User: The target is a bacterial STAS/SEC14 domain-containing protein: MRYNPKFKIWLDNNVLIAMVKGSWSQQDAEDFAQEFKAVVTPLLGDDWASVMLLDNWHLGVPGIEPVIKDLVRWKIARGLRYSAHVYWPSTVKEFQLDKMVQDVNSRFELQKFKQPQQAFDWLETHGFNTDNQQKLAVD

The starting design is a 78-residue minibinder: HKTPDEIIEDVRNQVEDILKDADKLSKYELIKFIDYLREINSFAKKKVEKDNGVKDEDFDKALDELMQKYIDRLEKLL

The predicted pose of the binder on its target:
């Protein structure tokens, strides 16, 4: 697994957690999609959930849109049931995220939260528990 | 709900971050980003108008000035 300063992706039980930051080029989005698919592979074949930590993520270039749209479709087709997006309200983030998360099905639900604990609590209500939520605050 | 001033600052912070490396963007990416800024401008004005029930002309002018500043900077790279 390669270190990339613009994102970190890991698993905690059946939950994929992604911490993302900075402004993304198209290459950053491609690298993220490749790493995402590699990290989530052990969960494929079952239902899973994700937490996207977006507070430090800034506007990406428009070229990221098709890359992330394809990744979102790929995730939902492969068992993603719940995704929690965590960020303090931002018109710019809302604009760009709304463009990239479309064409979802009835078995998938996305929720927005201001704080990570709210996202983890919400996933727990759906049967997706995590063991090491505090890792986010260390750095 | 962000206030109009908080929206301006959010736009400034995020656009300035991309502009740090704008000389690394292709001509196609620059053109697309200019279009993006115009879309964000329209989106934000409509959101504030909907939230307030009336057009906020001071906000619209401030956002126009900020966005034009960034569009001008990007156009110099074309």
């Amino acid at each position: 697994m390669r270190y990339n300063p613009k994102f970190k992706i890991w698993l905690d039980n059946n939950v994929l957690i992604a911490m993302v930051k900075g402004s993304w080029s198209q290459q950053d989005a491609e690298d993220f999609a490749q790493e995402f698919k590699a990290v989530v592979t052990p969960l494929l074949g079952d239902d899973w959930a994700s937490v996207m930590l977006l507070d430090n993520w800034h506007l990406g270039v428009p070229g990221i849109e098709p890359v992330i749209k394809d990744l979102v479709r790929w995730k939902i087709a492969r068992g993603l049931r719940y995704s929690a997006h965590v960020y303090w309200p931002s018109t710019v983030k809302e604009f760009q995220l709304d463009k990239m998360v479309q064409d979802v099905n009835s078995r998938f639900e996305l929720q927005k939260f201001k704080q990570p604990q709210q996202a983890f609590d919400w996933l727990e209500t759906h049967g997706f528990n995590t063991d090491n939520q505090q890792k986010l605050a260390v750095d | 709900h962000k206030t109009p001033d908080e929206i301006i600052e959010d736009v400034r912070n995020q656009v300035e971050d991309i502009l740090k490396d704008a000389d690394k963007l292709s001509k196609y990416e620059l053109i697309k980003f200019i279009d993006y800024l115009r879309e964000i401008n329209s989106f934000a004005k409509k959101k504030v108008e909907k939230d307030n029930g009336v057009k906020d002309e001071d906000f619209d002018k401030a956002l126009d000035e900020l966005m034009q500043k960034y569009i001008d900077r990007l156009e110099k790279l074309l």

How does it sit on the target?

Expert: The structures here are modeled, so every effect on binding is a prediction, not a measurement. The binder's first helix hydrogen-bonds to target loops through Asp10, Gln14 and Asp17. Its second lays Phe33, Tyr36, Ile40 and Phe43 across a largely nonpolar patch formed by target Leu59, Pro62, Thr91 and Phe95.

User: What does Ile40Val do in the binder?

Expert: Ile40 rests against target Leu59 and Phe95. The mutation is expected to reduce affinity. No reliable pose emerges, perhaps because valine, one carbon smaller, fills this nonpolar space less well. The starting design remains the incumbent, the best so far and the base for the next mutant.

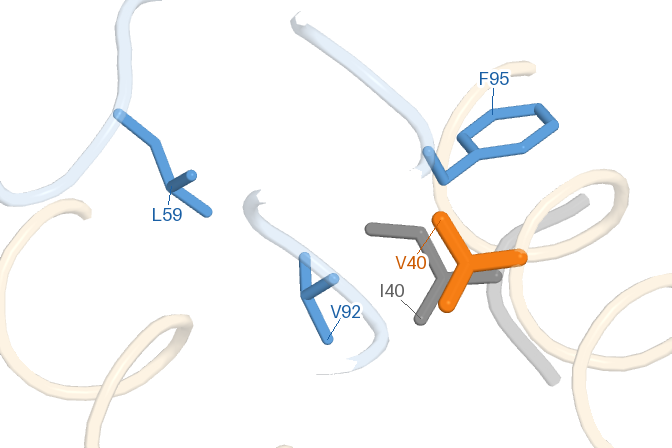
Ile40Val is shown with the old side chain gray, the new one orange, and target Leu59, Val92 and Phe95 blue. Throughout, dashed lines are the polar contacts of just the one model drawn; the text goes by what most predictions agree on, which may be fewer bonds.

User: And Lys2Trp+Glu39Ile?

Expert: Lys2 touches target Pro89 and hydrogen-bonds to its backbone, while Glu39 meets target Phe95 and forms a salt bridge with Lys99. The pair is expected to reduce affinity, and its placement is uncertain. Losing the bridge may contribute, but the two effects cannot be separated.

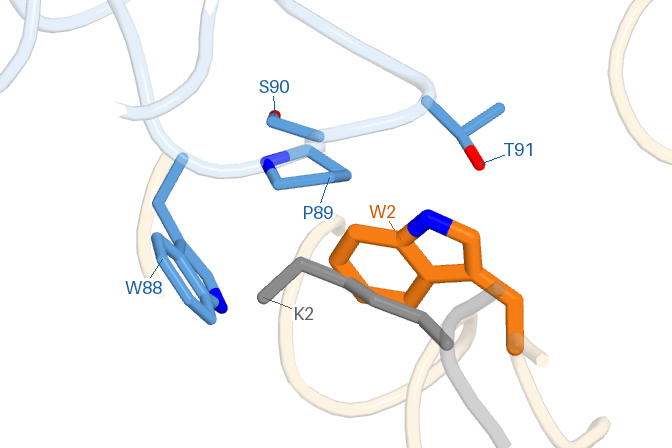
Lys2Trp appears beside target Trp88, Pro89, Ser90 and Thr91.

User: What about Phe43Leu+Ala44His?

Expert: Phe43 lies against target Thr91 and Phe95, and Ala44 grazes that threonine. Reduced affinity is expected, with no dependable pose. Either the lost aromatic surface or the added bulk could be responsible.

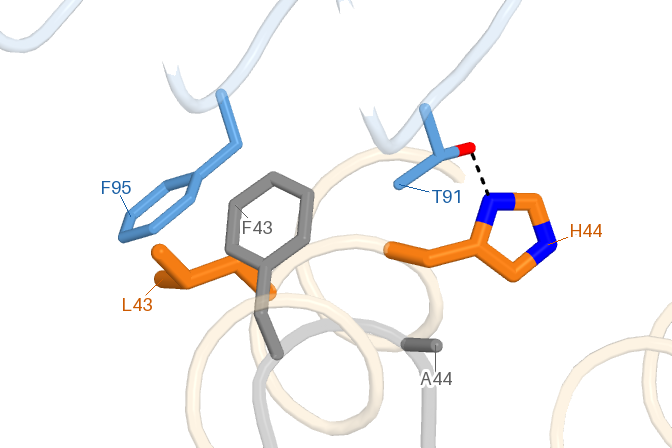
Phe43Leu+Ala44His is shown with target Thr91 and Phe95.

User: How does Glu29Lys fare?

Expert: Glu29 has no lasting contact with the target. Reversing its charge is expected to reduce affinity. The mutant has no clear pose, and the contacts do not explain the result.

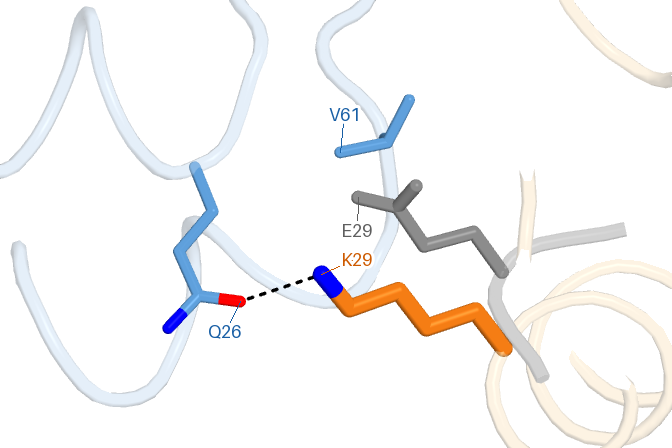
Glu29Lys is drawn with target Gln26 and Val61.

User: What happens with Phe33Leu+Ile40Leu?

Expert: Phe33 covers target Leu59 and Pro62, and Ile40 meets target Leu59 and Phe95. Together the mutations are expected to enhance affinity, making this the incumbent. Leu33 keeps target Pro62 and Leu40 contacts target Val92 and Phe95, although the first helix loses some contacts with target Ser90 and Thr91. Leucine's shape may suit the patch better, but neither mutation earns the credit alone.

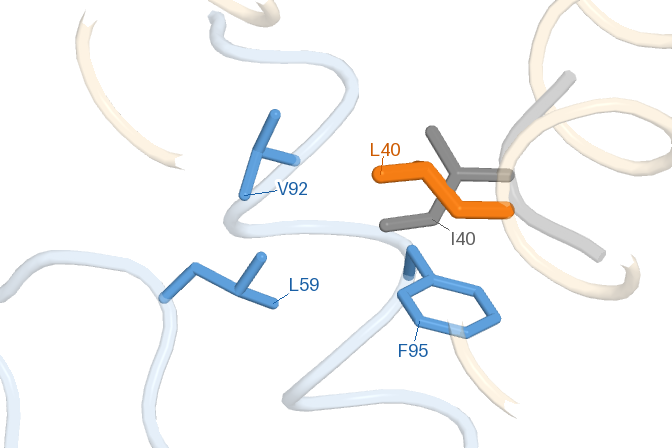
Ile40Leu appears among target Leu59, Val92 and Phe95.

User: And Gln14Asp on that background?

Expert: Gln14 touches target His58, Leu59 and Val92 and hydrogen-bonds to the Leu59 backbone. Aspartate is expected to reduce affinity. Of those partners it keeps only Val92, and binder Asp10 loses its bond to target Ser90. The shorter, charged side chain probably cannot reproduce glutamine's reach and bonding.

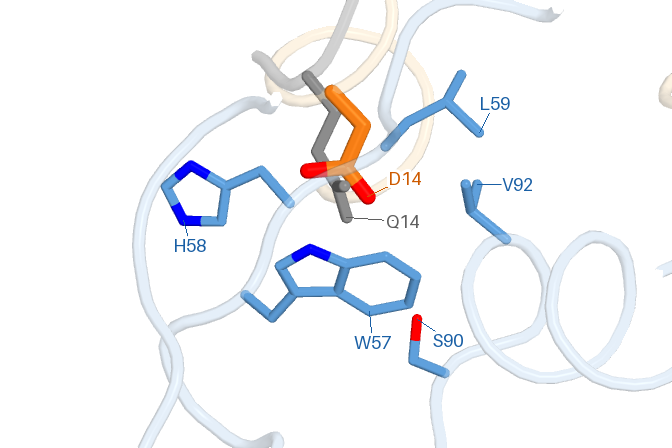
Gln14Asp is shown with target His58, Leu59, Ser90 and Val92.

User: What about Asp10Pro+Glu39Lys?

Expert: Asp10 hydrogen-bonds to target Ser90, and Glu39 meets target Phe95 and Lys99. This mutant is expected to reduce affinity sharply, and it cannot be placed reliably. Proline may distort the first helix, while lysine could turn a salt bridge into repulsion.

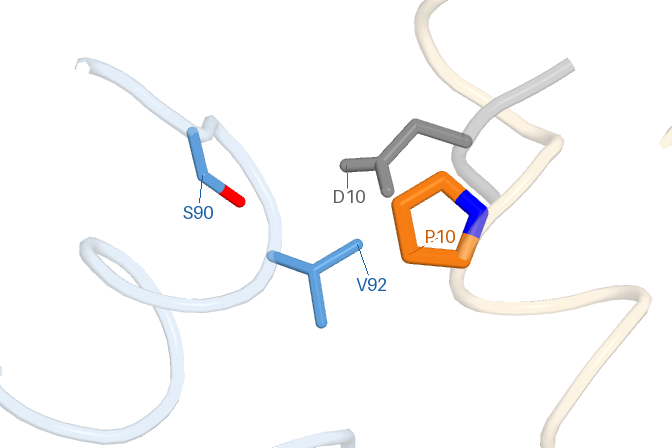
Asp10Pro is overlaid on the earlier design's pose beside target Ser90 and Val92.

User: What does Phe43Arg do?

Expert: In the incumbent, Phe43 contacts target Thr91, Glu94 and Phe95. A large reduction in affinity is expected, with no settled pose. Although arginine might pair with the glutamate, this spot seems to need the ring's nonpolar surface.

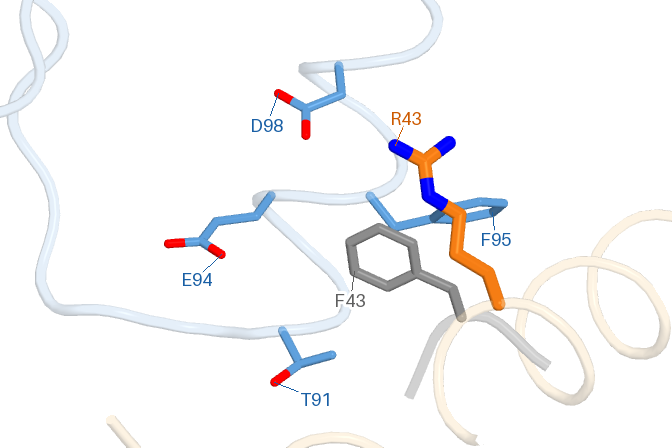
Phe43Arg appears with target Thr91, Glu94, Phe95 and Asp98.

User: And Gln14Ile+Ala44Thr?

Expert: Gln14 bonds to the backbone of target Leu59, and Ala44 just brushes target Thr91. The pair is expected to reduce affinity greatly, leaving the pose unresolved. Isoleucine's side chain cannot hydrogen-bond, and both replacements branch near the backbone, which may destabilize their helices.

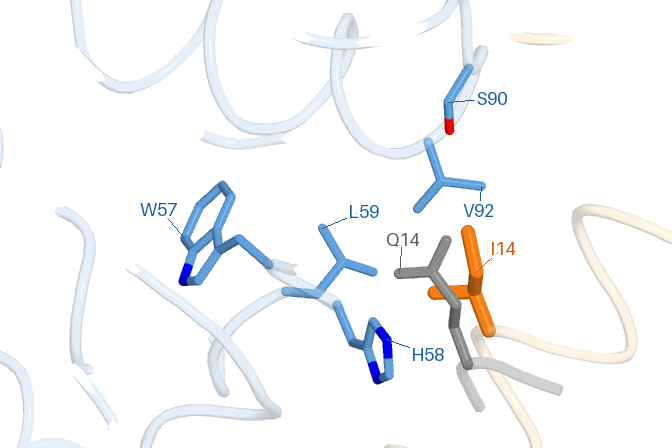
Gln14Ile is drawn near target His58, Leu59, Ser90 and Val92.

User: How about His1Trp+Glu39Val?

Expert: His1 scarcely reaches target Pro89, whereas Glu39 leans on target Phe95 and pairs with Lys99. Affinity is expected to fall steeply, and no convincing pose appears. The missing salt bridge is again a suspect, though tryptophan may contribute.

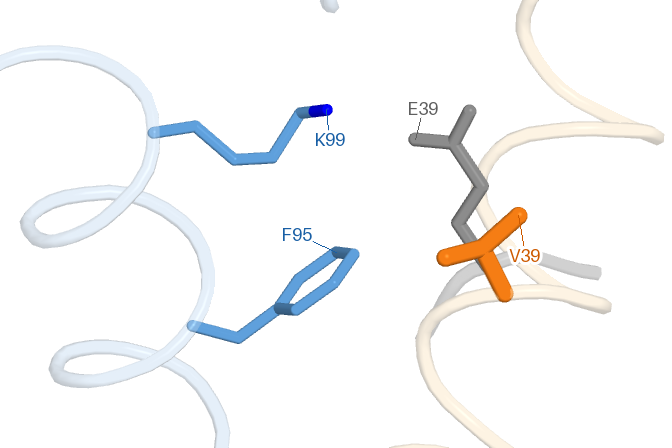
Glu39Val is shown beside target Phe95 and Lys99.

User: What does Ala44Asn do alone?

Expert: Ala44 sits at the edge of target Thr91. Asparagine is expected to reduce affinity, and the binder's placement becomes doubtful. Alanine's small size and preference for helices may matter more than its faint contact.

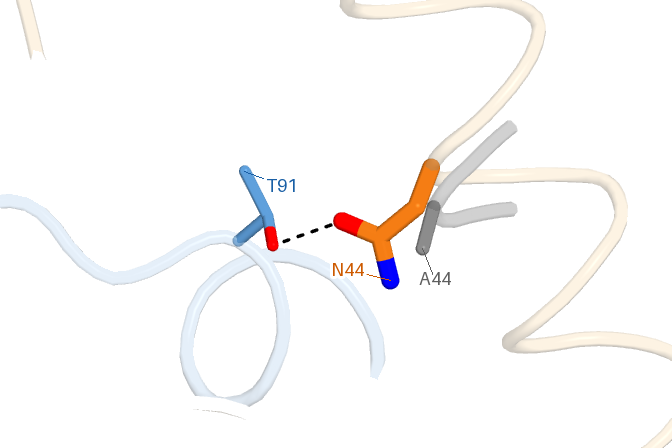
Ala44Asn appears next to target Thr91.

User: And His1Tyr+Lys47Val?

Expert: His1 skims target Pro89, and Lys47 forms a salt bridge with target Glu94. These mutations are expected to reduce affinity substantially. No trustworthy pose results, plausibly because the charge pair is gone, although tyrosine's share is unknown.

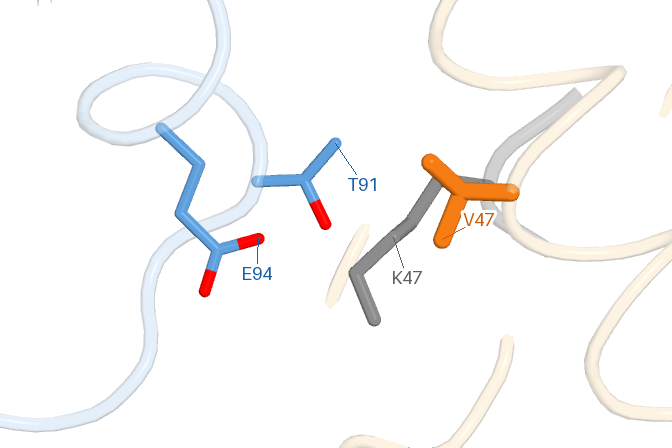
Lys47Val is drawn with target Thr91 and Glu94.

User: What about Tyr36Met?

Expert: Tyr36 lies across target Leu59, Pro62, Phe95 and Lys99. Methionine is expected to enhance affinity greatly, and this mutant becomes the incumbent. Met36 touches only Pro62 and Phe95 of that group. Binder Lys2 and Asp10 regain contacts with target Pro89 and Ser90, though Gln14 loses its bond to target Leu59. A slimmer, flexible nonpolar side chain may let the whole binder settle more comfortably.

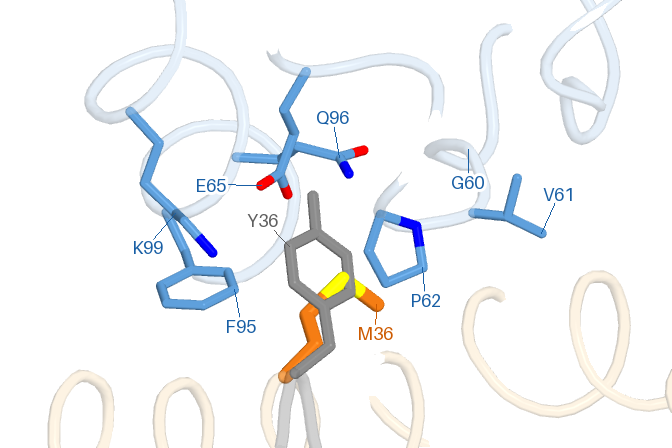
Tyr36Met is shown among target Pro62, Glu65, Phe95, Gln96 and Lys99.

User: How does Leu40Gln compare with that?

Expert: Leu40 nestles against target Val92 and Phe95. Reduced affinity is expected. Gln40 keeps both neighbors, but binder Met36 loses target Phe95. A polar amide probably pays a price for shedding water in this greasy spot.

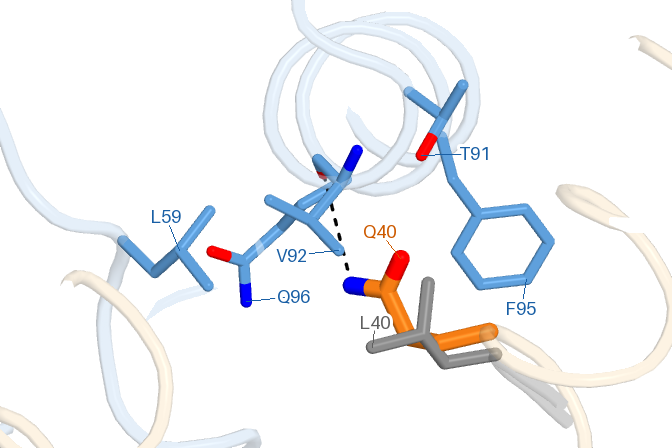
Leu40Gln appears with target Leu59, Val92 and Phe95.

User: And Met36Glu+Ala44Leu?

Expert: Met36 contacts target Pro62 and Phe95, while Ala44 hardly meets target Thr91. The combination is expected to reduce affinity. Leu44 now rests on that threonine. Glu36 keeps target Pro62 and bridges to Lys99, but leaves Phe95 and sits near the target's Glu65. Repulsion and lost nonpolar contact may outweigh the new bridge, though leucine could also cost something.

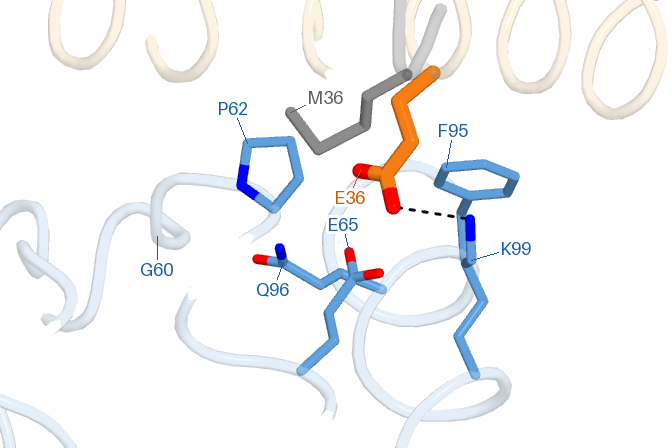
Met36Glu is drawn beside target Pro62, Glu65, Phe95 and Lys99.

User: What happens with Asp17Asn+Leu40Ser?

Expert: Asp17 touches and hydrogen-bonds to target His58, and Leu40 covers target Val92 and Phe95. A large drop in affinity is expected, without a clear pose. Small, polar serine likely leaves the patch underfilled, and asparagine may weaken the histidine interaction.

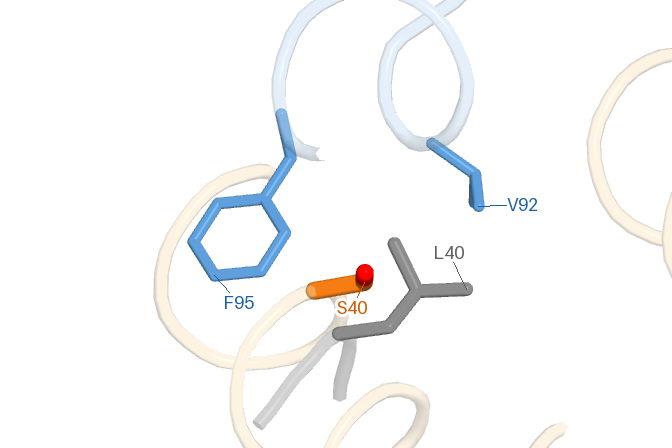
Leu40Ser is shown with target Val92 and Phe95.

User: What does Gln14Tyr do?

Expert: Gln14 now contacts target His58, Leu59, Val92 and Lys93 and hydrogen-bonds to Ser90. Tyrosine is expected to reduce affinity sharply. It touches target Leu59 and bonds to the Gly60 backbone, while binder Asp10 lets go of target Ser90. The ring seems too bulky to preserve this polar network.

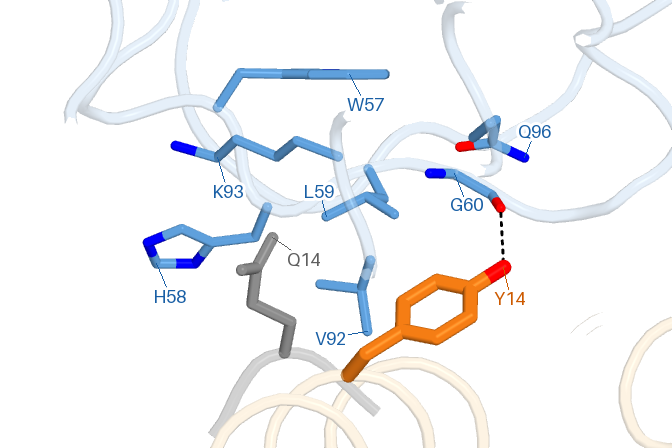
Gln14Tyr appears among target His58, Leu59, Gly60, Val92 and Lys93.

User: And Lys2Gln+Ile18Val?

Expert: Lys2 touches target Pro89 and bonds to its backbone, and Ile18 rests on target Leu59. The pair is expected to enhance affinity and becomes the incumbent. Gln2 keeps the Pro89 contacts, touches target Ser90 and adds hydrogen bonds to Thr91. Val18 meets target Leu59, Gly60 and Val61, and binder Gln14 recovers its bond to the Leu59 backbone. Extra hydrogen bonding, a closer fit around valine, or both could explain the gain.

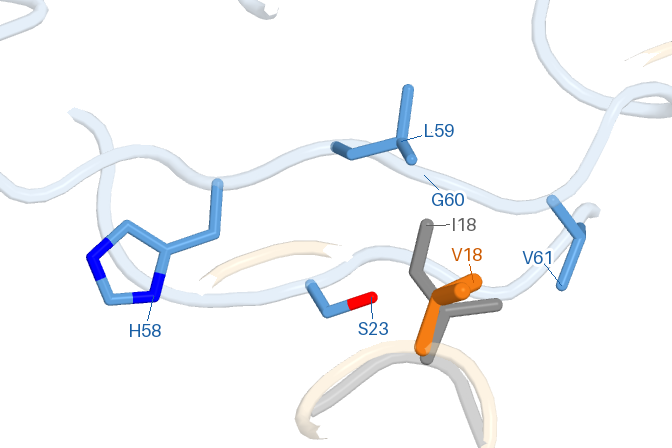
Ile18Val is drawn with target Ser23, His58, Leu59, Gly60 and Val61.

User: Which design ranks highest overall?

Expert: The one carrying Lys2Gln+Ile18Val+Phe33Leu+Tyr36Met+Ile40Leu, a set expected to enhance affinity greatly over the start. Its complex is modeled with confidence, and its sequence is: HQTPDEIIEDVRNQVEDVLKDADKLSKYELIKLIDMLRELNSFAKKKVEKDNGVKDEDFDKALDELMQKYIDRLEKLL

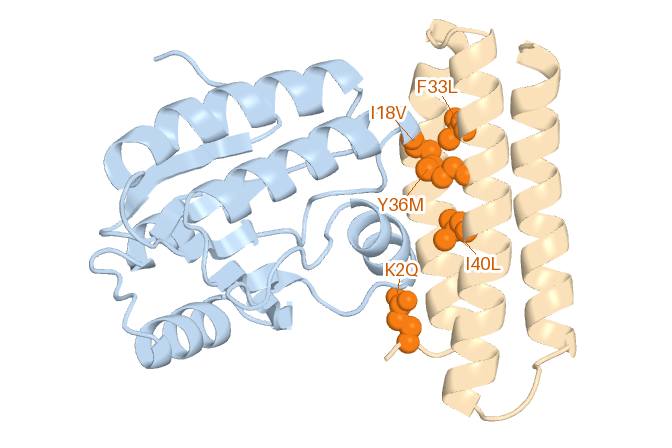
The whole final complex shows the target pale blue, the binder pale orange, and side chains that differ from the start as orange spheres.

User: What does this target want from a binder?

Expert: The predictions favor a nonpolar center over target Leu59, Pro62, Val92 and Phe95, with flexible methionine at binder position 36, leucine at 40 and phenylalanine at 43. Leu33 and Val18 fit alongside, though each is supported only as half of a pair.

Around that center they favor well-matched polar groups. Gln14 is the clearest case, bonding to target Leu59 and Ser90. Paired mutations also point to Gln2 and Asp10 along target Pro89 to Val92, Asp17 at target His58, and salt bridges from Glu39 to target Lys99 and from Lys47 to target Glu94.

They disfavor polar or charged residues in the center, a smaller side chain at 40, a shorter or bulkier one at 14, anything larger than alanine at 44, lysine at 29, and probably proline within the first helix.